Variants of a minibinder against a putative PIN family toxin

The target is a PIN family protein annotated as the putative toxin component of a toxin-antitoxin system. The sequence used here may represent one domain of it.

Target sequence: MPVVVIDTNLIIAGRWKRDSSSNRIIDRVIEGKLKAVYTTETKNENLYILEKVKAPKDYIDKILRFYRVSKKVYSKRKITACPDKADNRFLEVAVAGKADYIITSDRDLLDMREFEGVKILKPGAFERLYNIHFGR

The site is a largely helical surface, with nonpolar side chains bordered by polar and charged ones. The binder has 65 residues and meets it with its first two helices.

Starting binder sequence: GDERRRDFDEFAEHMAEFALGNPKRRKLFRKVAGPVFPDLTWEEFEKILKKFIRENGLEKYLKYL

The predicted pose of the binder on its target:
């Protein structure tokens, strides 16, 4: 079972588009078919943003279920590979959680292609890979 | 059609208010728009957003695009 880090942009984007790679990936985690890792800090930031963009209660409840089944990790390492501190935070989560993938739409992260064995993919690319190699 | 227009208006209303007036959040706005509207290039999205801004009296945000 692959272990993933899901970037803020996917969590937030899912608020508007139910039929999206972002939402399908989140669904796979909720269903126990993918394993996600997060920190309390990234969870709290995402929930704050969802409140500020007036996310519907049913979507907030879905994201709370997502976090409930996901694995909380604690970062022990400061990473400065990206200029944006927010991007480095996801590298830190990935290393701490021994993730296989970071799923993101962020070009700065995507341009890295990988970091210390962690592959960095767009949502659609990950979904295609998952359907081919890990089943439906 | 009209469904994409309604989805766009709702996204623009809430996300622009949260993000475009705040320098630290503008990058997030761009990053979220892609997954929400995966069939649009940024150029196409920006054109539609500028039209929305002008139609709704939000011209103060044009300078951030």
């Amino acid at each position: 079972m692959p272990v993933v880090v899901i970037d803020t942009n996917l969590i937030i984007a899912g608020r508007w588009k139910r039929d999206s790679s972002s939402n399908r990936i989140i669904d796979r985690v909720i269903e126990g078919k993918l394993k996600a890792v997060y920190t309390t800090e990234t969870k709290n930031e995402n929930l704050y943003i969802l409140e500020k963009v007036k996310a519907p209660k049913d979507y907030i409840d879905k994201i709370l279920r997502f976090y409930r089944v996901s694995k909380k990790v604690y970062s022990k390492r400061k990473i400065t590979a990206c200029p944006d501190k927010a991007d480095n935070r996801f590298l830190e989560v990935a290393v701490a959680g021994k993730a296989d993938y970071i799923i993101t739409s962020d070009r700065d992260l995507l341009d890295m292609r990988e970091f210390e064995g962690v592959k960095i993919l767009k949502p659609g690319a990950f979904e295609r890979l998952y359907n081919i190699h890990f089943g439906r | 059609g009209d469904e994409r227009r309604r989805d766009f208006d709702e996204f623009a209303e809430h996300m622009a208010e949260f993000a475009l007036g705040n320098p630290k959040r503008r990058k997030l706005f761009r990053k979220v728009a892609g997954p929400v509207f995966p069939d649009l290039t940024w150029e196409e999205f920006e054109k539609i957003l500028k039209k929305f801004i002008r139609e709704n009296g939000l011209e103060k945000y044009l300078k951030y695009l």

The nonpolar part of the site includes target Ile12, Ala13, Trp16, Ile49 and Val53, and the polar part includes target Asn9, Arg15, Asp84, Asp87, Ser105 and Asp106. All structures and binding outcomes described here come from computation, not experiment. Edits are always to the binder, and each variant is made from, and compared with, the best design so far.

Phe11Arg with Lys27Leu is predicted to destabilize the starting complex severely. In the start, Phe11 on helix 1 rests against target Trp16, and Lys27 on helix 2 forms salt bridges with target Asp84 and Asp108. The variant cannot be placed reliably on the target. Losing either the aromatic contact or the charge pairing could be responsible.

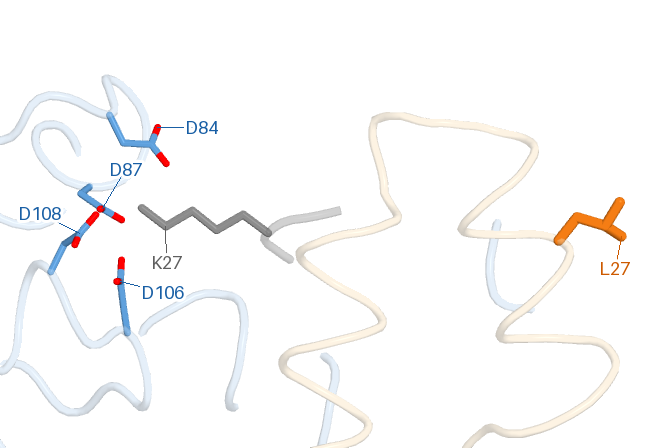
Lys27Leu overlaid on the earlier pose, with the old side chain gray, the new one orange, and target Asp84, Asp87, Asp106 and Asp108 blue. The close-ups each come from a single predicted structure, whose polar contacts are dashed; only those that persist from model to model count as bonds in the text.

Val36Ile and Pro38Tyr together are predicted to destabilize the complex. Val36 on helix 2 lies against target Ala13 and Trp16, while the loop residue Pro38 only grazes target Lys17. The new arrangement is uncertain, but extra bulk at position 36 or a less constrained loop may disturb the fit.

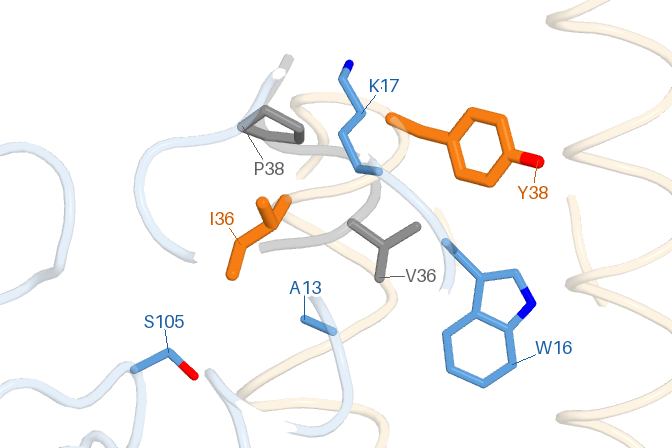
Val36Ile and Pro38Tyr overlaid on the earlier pose, beside target Ala13, Trp16 and Lys17.

A large destabilization is predicted for Lys31Gln with Val32His. On helix 2, Lys31 pairs with target Asp87 and Asp106, and Val32 fits against target Asn9, Ile12 and Ala13. No dependable pose emerges. Glutamine cannot form those salt bridges, and histidine is larger and more polar than valine, so both edits may contribute.

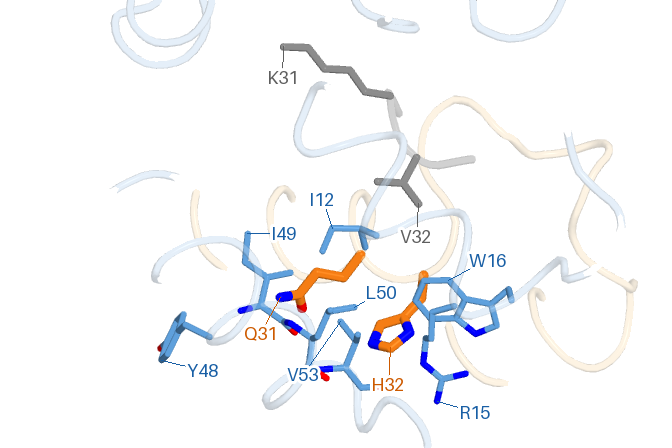
Lys31Gln and Val32His overlaid on the earlier pose, with target Ile12, Trp16, Ile49 and nearby residues.

Combining Phe18Arg and Lys27Phe is predicted to destabilize the complex strongly. Phe18 on helix 1 covers target Ile49, Lys52 and Val53, whereas Lys27 faces target aspartates. The variant's contacts are unresolved, but placing a charge on a largely nonpolar patch and an aromatic ring beside acidic groups plausibly suits neither location.

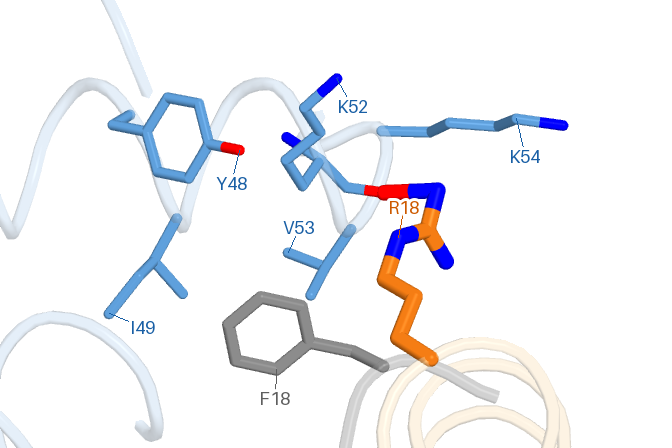
Phe18Arg beside target Tyr48, Ile49, Lys52, Val53 and Lys54.

With Phe18Val and Pro38Arg, the complex is predicted to be less stable. Valine remains nonpolar but probably cannot span target Ile49, Lys52 and Val53 as the phenyl ring does. The binding geometry is uncertain, and the loop edit near target Lys17 may also play a part.

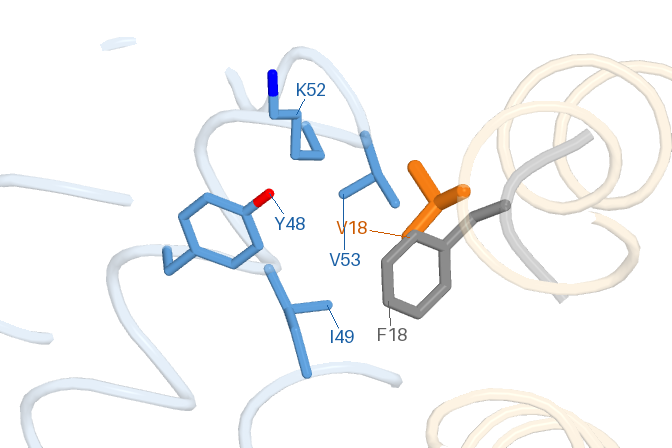
Phe18Val with target Tyr48, Ile49, Lys52 and Val53.

His14Tyr with Lys27Arg leaves predicted stability about the same. On helix 1, Tyr14 keeps the histidine's contacts with target Val53 and Lys54 and adds target Trp16, while Arg27 retains the salt bridge to target Asp84 but not Asp108. Binder Phe29 replaces Met15 against target Trp16, and binder Phe18 loses target Ile49 and Lys52. These gains and losses may cancel, and the edits are not kept.

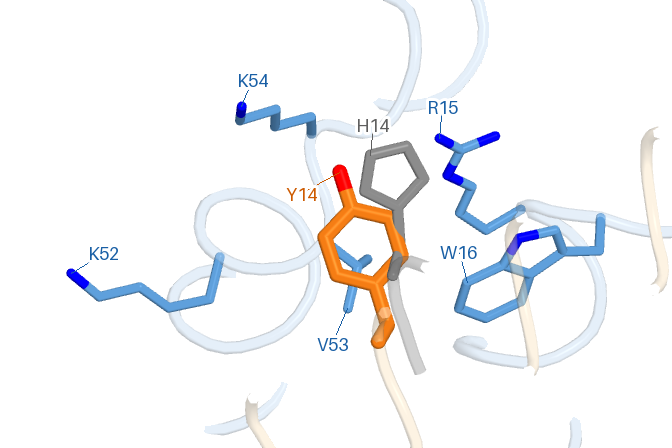
His14Tyr near target Trp16, Val53 and Lys54.

The pair His14Met and Lys27Tyr is predicted to destabilize the complex. Methionine replaces the ring lying on target Val53 and Lys54, and tyrosine removes the positive charge facing target Asp84 and Asp108. Lost charge pairing is a reasonable explanation, although the edits are not separated and the new contacts cannot be assigned.

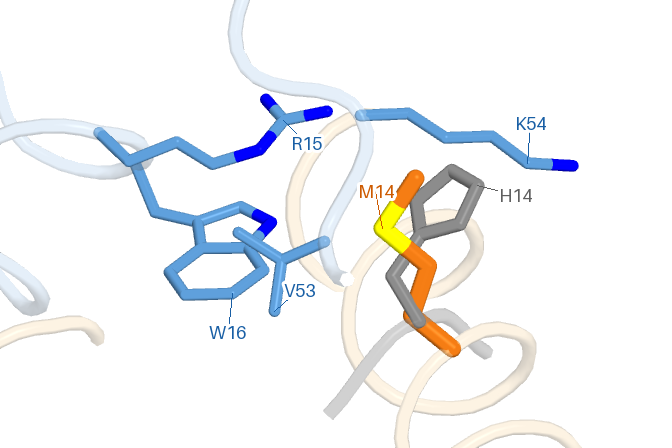
His14Met near target Arg15, Trp16, Val53 and Lys54.

Glu13Phe alone is predicted to stabilize the complex. Neither side chain at this helix 1 position makes a persistent contact with the target. Elsewhere, binder Lys31 loses its packing against target Asp106, as does binder Pro35 against target Ser105, so the contacts do not explain the gain. This variant replaces the start as the best design so far.

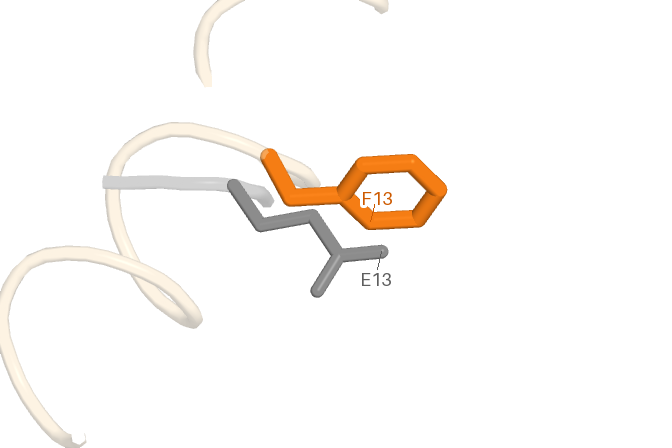
Glu13Phe, with no target residue close enough to be drawn.

Val32Ser is predicted to destabilize the complex greatly. Valine presents a branched nonpolar side chain to target Asn9, Ile12 and Ala13, and with serine the binder has no well-defined placement. The smaller, polar residue probably leaves space unfilled and brings a hydroxyl group against a mostly nonpolar surface.

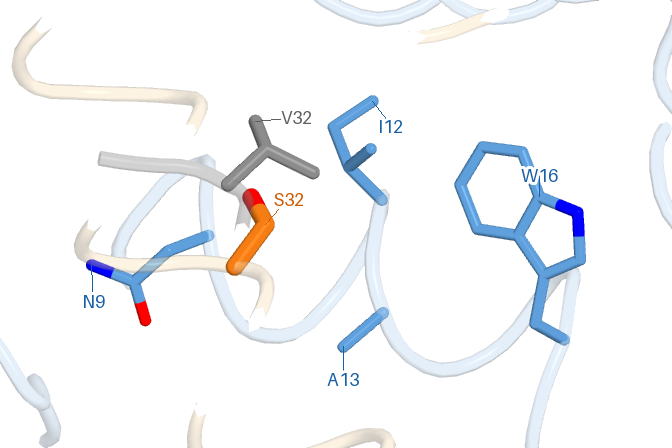
Val32Ser among target Asn9, Ile12, Ala13 and Trp16.

For Val32Phe, the prediction is also a severe destabilization. Phenylalanine preserves nonpolar character, yet no reliable pose is obtained. The space that valine occupies against target Asn9, Ile12 and Ala13 is probably too tight for a ring, which suggests that size matters here as well as polarity.

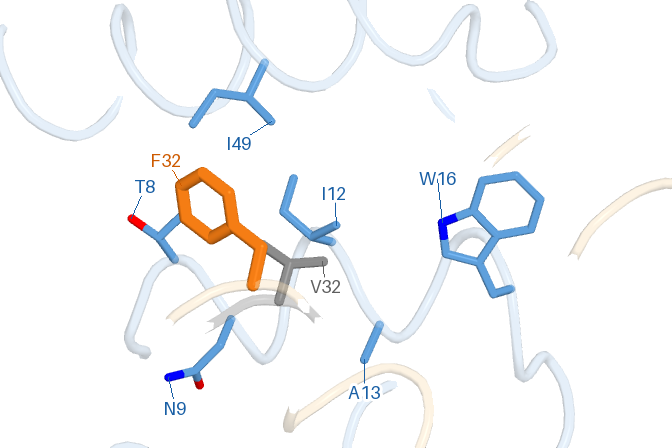
Val32Phe among target Asn9, Ile12, Ala13, Trp16 and Ile49.

Met15Ile together with Phe18Tyr is predicted to destabilize the complex. Ile15 on helix 1 touches target Trp16 as methionine does. Tyr18 still meets target Ile49, Lys52 and Val53 but loses target Tyr48, which Phe18 reaches in the best design so far. Binder Lys27 gains packing against target Asp84. The cost may come from accommodating the tyrosine hydroxyl or from isoleucine's weaker preference for a helix.

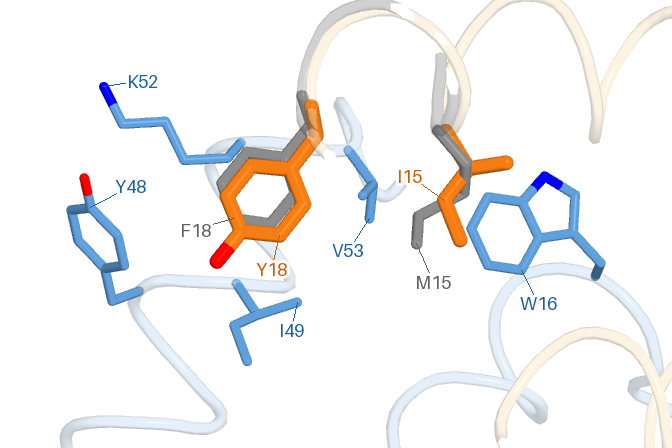
Met15Ile and Phe18Tyr with target Trp16, Tyr48, Ile49, Lys52 and Val53.

His14Gln has essentially no effect on predicted stability. Glutamine stays against target Val53, gives up target Lys54, and forms hydrogen bonds with target Arg15 and Trp16. Position 14 thus appears able to trade some packing for polar contacts. Histidine is retained.

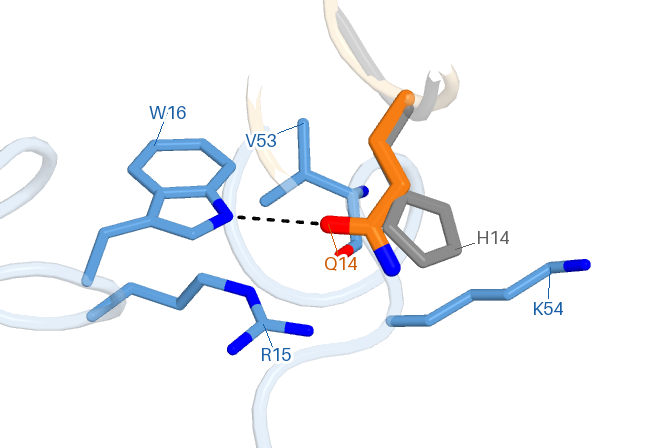
His14Gln beside target Arg15, Trp16, Val53 and Lys54.

Introducing His14Glu and Val32Gln is predicted to destabilize the complex sharply. The original residues sit against target Val53 and Lys54 and against target Asn9, Ile12 and Ala13, respectively, and the variant's placement is unclear. A longer, polar residue at position 32 is a likely cause given the single edits there, although Glu14 may add to the loss.

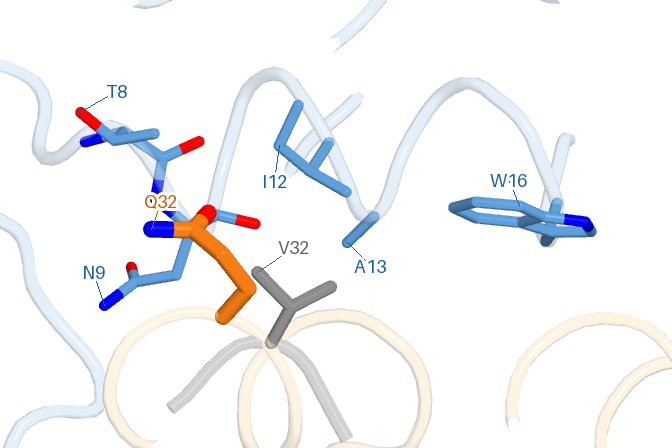
Val32Gln with target Asn9, Ile12, Ala13 and Trp16.

Asp7Ile with Glu10Asp is predicted to stabilize the complex. Asp7, early in helix 1, has no lasting target contact, whereas Ile7 lies against target Trp16. Asp10 preserves the glutamate's salt bridge to target Arg15 and adds both packing and a hydrogen bond to target Trp16. Tryptophan offers a broad nonpolar face and a hydrogen bond donor, so either edit could help. Both are carried forward.

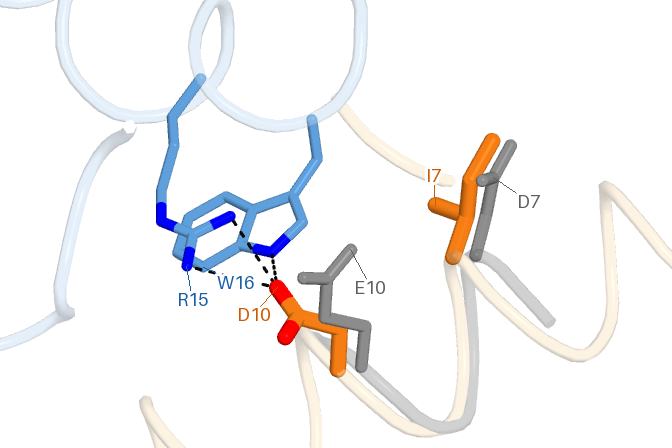
Asp7Ile and Glu10Asp beside target Arg15 and Trp16.

Phe18Ser and Leu28Phe give a large predicted destabilization. Serine removes the ring that spans target Tyr48, Ile49, Lys52 and Val53, and phenylalanine enlarges a helix 2 residue that touches target Ile49 in the starting complex. Without a trustworthy pose, lost packing and new crowding both remain possible causes.

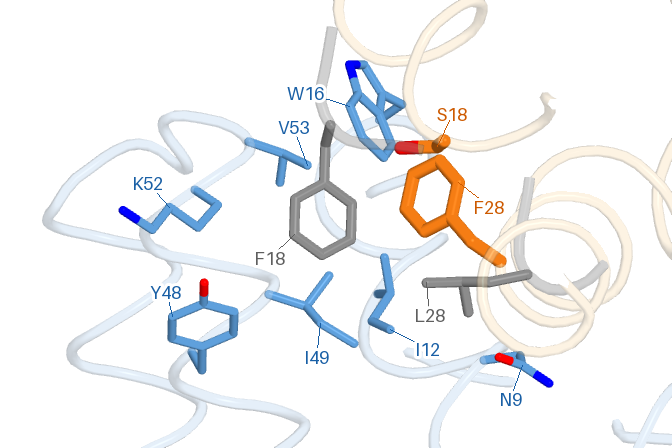
Phe18Ser and Leu28Phe overlaid on the earlier pose, near target Asn9, Tyr48, Ile49, Lys52 and Val53.

With His14Tyr and Val32Ile, the complex is predicted to be about as stable as before. Tyr14 maintains contact with target Val53 and Lys54, and Ile32 with target Asn9, Ile12 and Ala13, although binder Lys27 loses its salt bridge to target Asp84. Isoleucine is probably tolerated because it is branched and nonpolar like valine and only slightly larger. Neither edit is kept.

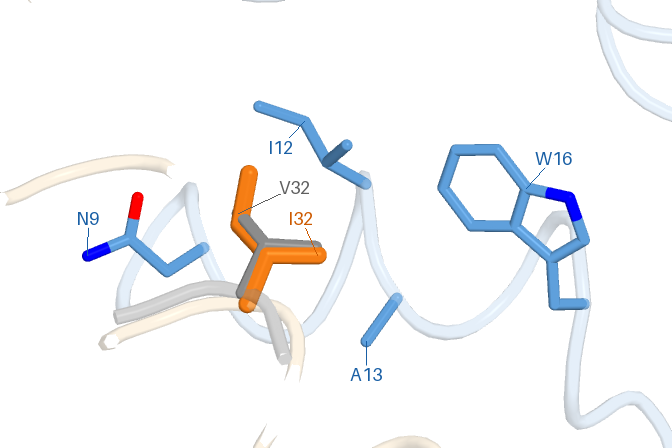
Val32Ile among target Asn9, Ile12, Ala13 and Trp16.

Gly21Pro with Pro35Asp is predicted to stabilize the complex strongly. Pro35 on helix 2 rests on target Leu10 and Ala13, whereas Asp35 forms a hydrogen bond with target Ser105. Loop position 21 has no sustained target contact before or after. Binder His14 and Phe29 now pack against target Trp16 in place of binder Asp10 and Met15, and His14 gains a hydrogen bond to the backbone of target Val53. Stiffening the loop and removing a proline from a helix may improve how the binder sits, but their contributions are not separated. Both edits enter the best design so far.

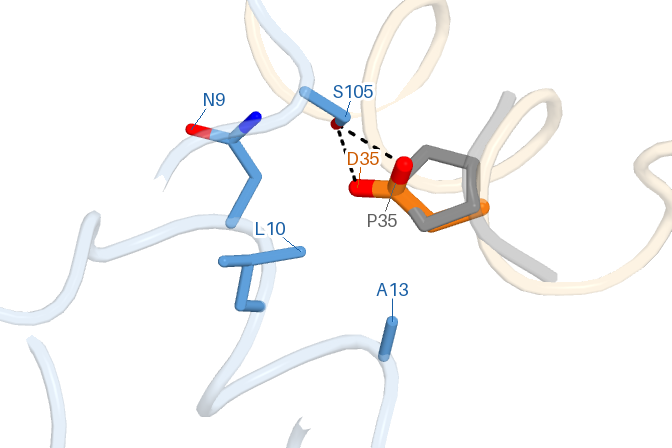
Pro35Asp near target Asn9, Leu10, Ala13 and Ser105.

Little change in stability is predicted for Phe13Lys with Ile48Leu. Neither position 13 nor position 48, on helix 3, engages the target consistently in either form, although binder Asp35 gains a hydrogen bond to target Asn9. The earlier gain at position 13 may therefore owe more to removing glutamate than to adding a ring. These edits are not carried forward.

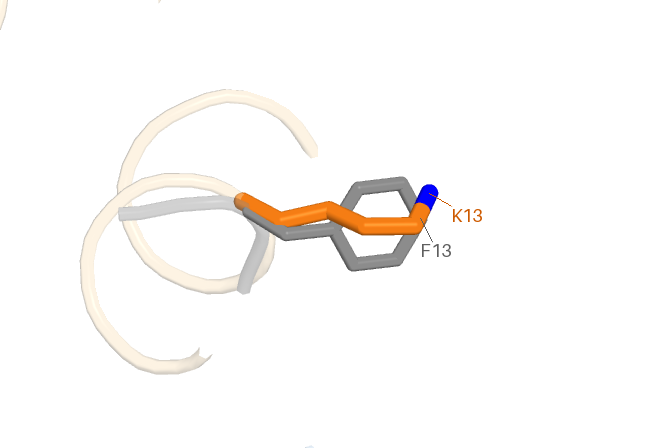
Phe13Lys, with no target residue near enough to show.

Arg30Lys with Asp35Asn is predicted to leave stability essentially unchanged. Position 30 on helix 2 makes no regular target contact with either residue. Asn35 keeps the hydrogen bond to target Ser105 and adds another to target Asn9, which suggests that a negative charge is unnecessary here. The edits are not adopted.

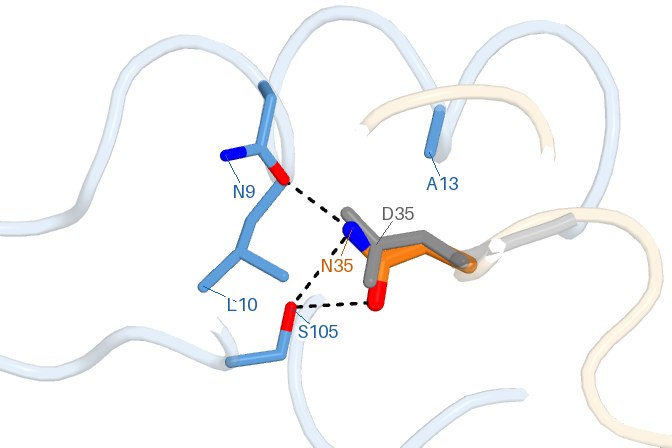
Asp35Asn near target Asn9, Leu10, Ala13 and Ser105.

The best design overall carries Asp7Ile, Glu10Asp, Glu13Phe, Gly21Pro and Pro35Asp. Its interface is modelled with confidence, and its complex is predicted to be far more stable than that of the start.

Final binder sequence: GDERRRIFDDFAFHMAEFALPNPKRRKLFRKVAGDVFPDLTWEEFEKILKKFIRENGLEKYLKYL

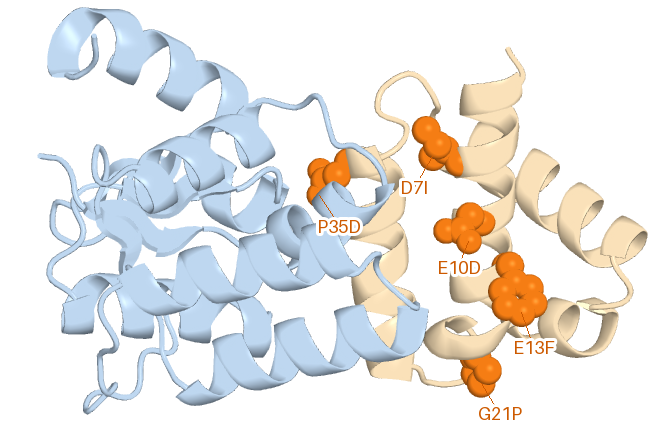
The whole final complex, with the target pale blue, the binder pale orange and the side chains that differ from the start as orange spheres.

The predictions favor a binder that surrounds target Trp16 with nonpolar and aromatic side chains, here Ile7, Phe11, His14, Phe29 and Val36. Binder position 14 also accepts glutamine or tyrosine. Phenylalanine is favored at position 18, across target Tyr48, Ile49, Lys52 and Val53, and valine or isoleucine at position 32, against target Asn9, Ile12 and Ala13.

Around this core, the predictions favor an acidic residue at binder position 10 for target Arg15, and positive residues at 27 and 31 for the acidic patch of target Asp84, Asp87 and Asp106. They also favor aspartate or asparagine at 35 for target Ser105, in combination with proline at loop position 21. The clearest things to avoid are a small polar or bulky aromatic residue at position 32 and, less strongly, glutamate at 13. Paired edits also argue, with less certainty, against replacing binder Phe11 or Phe18 and against removing the positive charge at 27 or 31.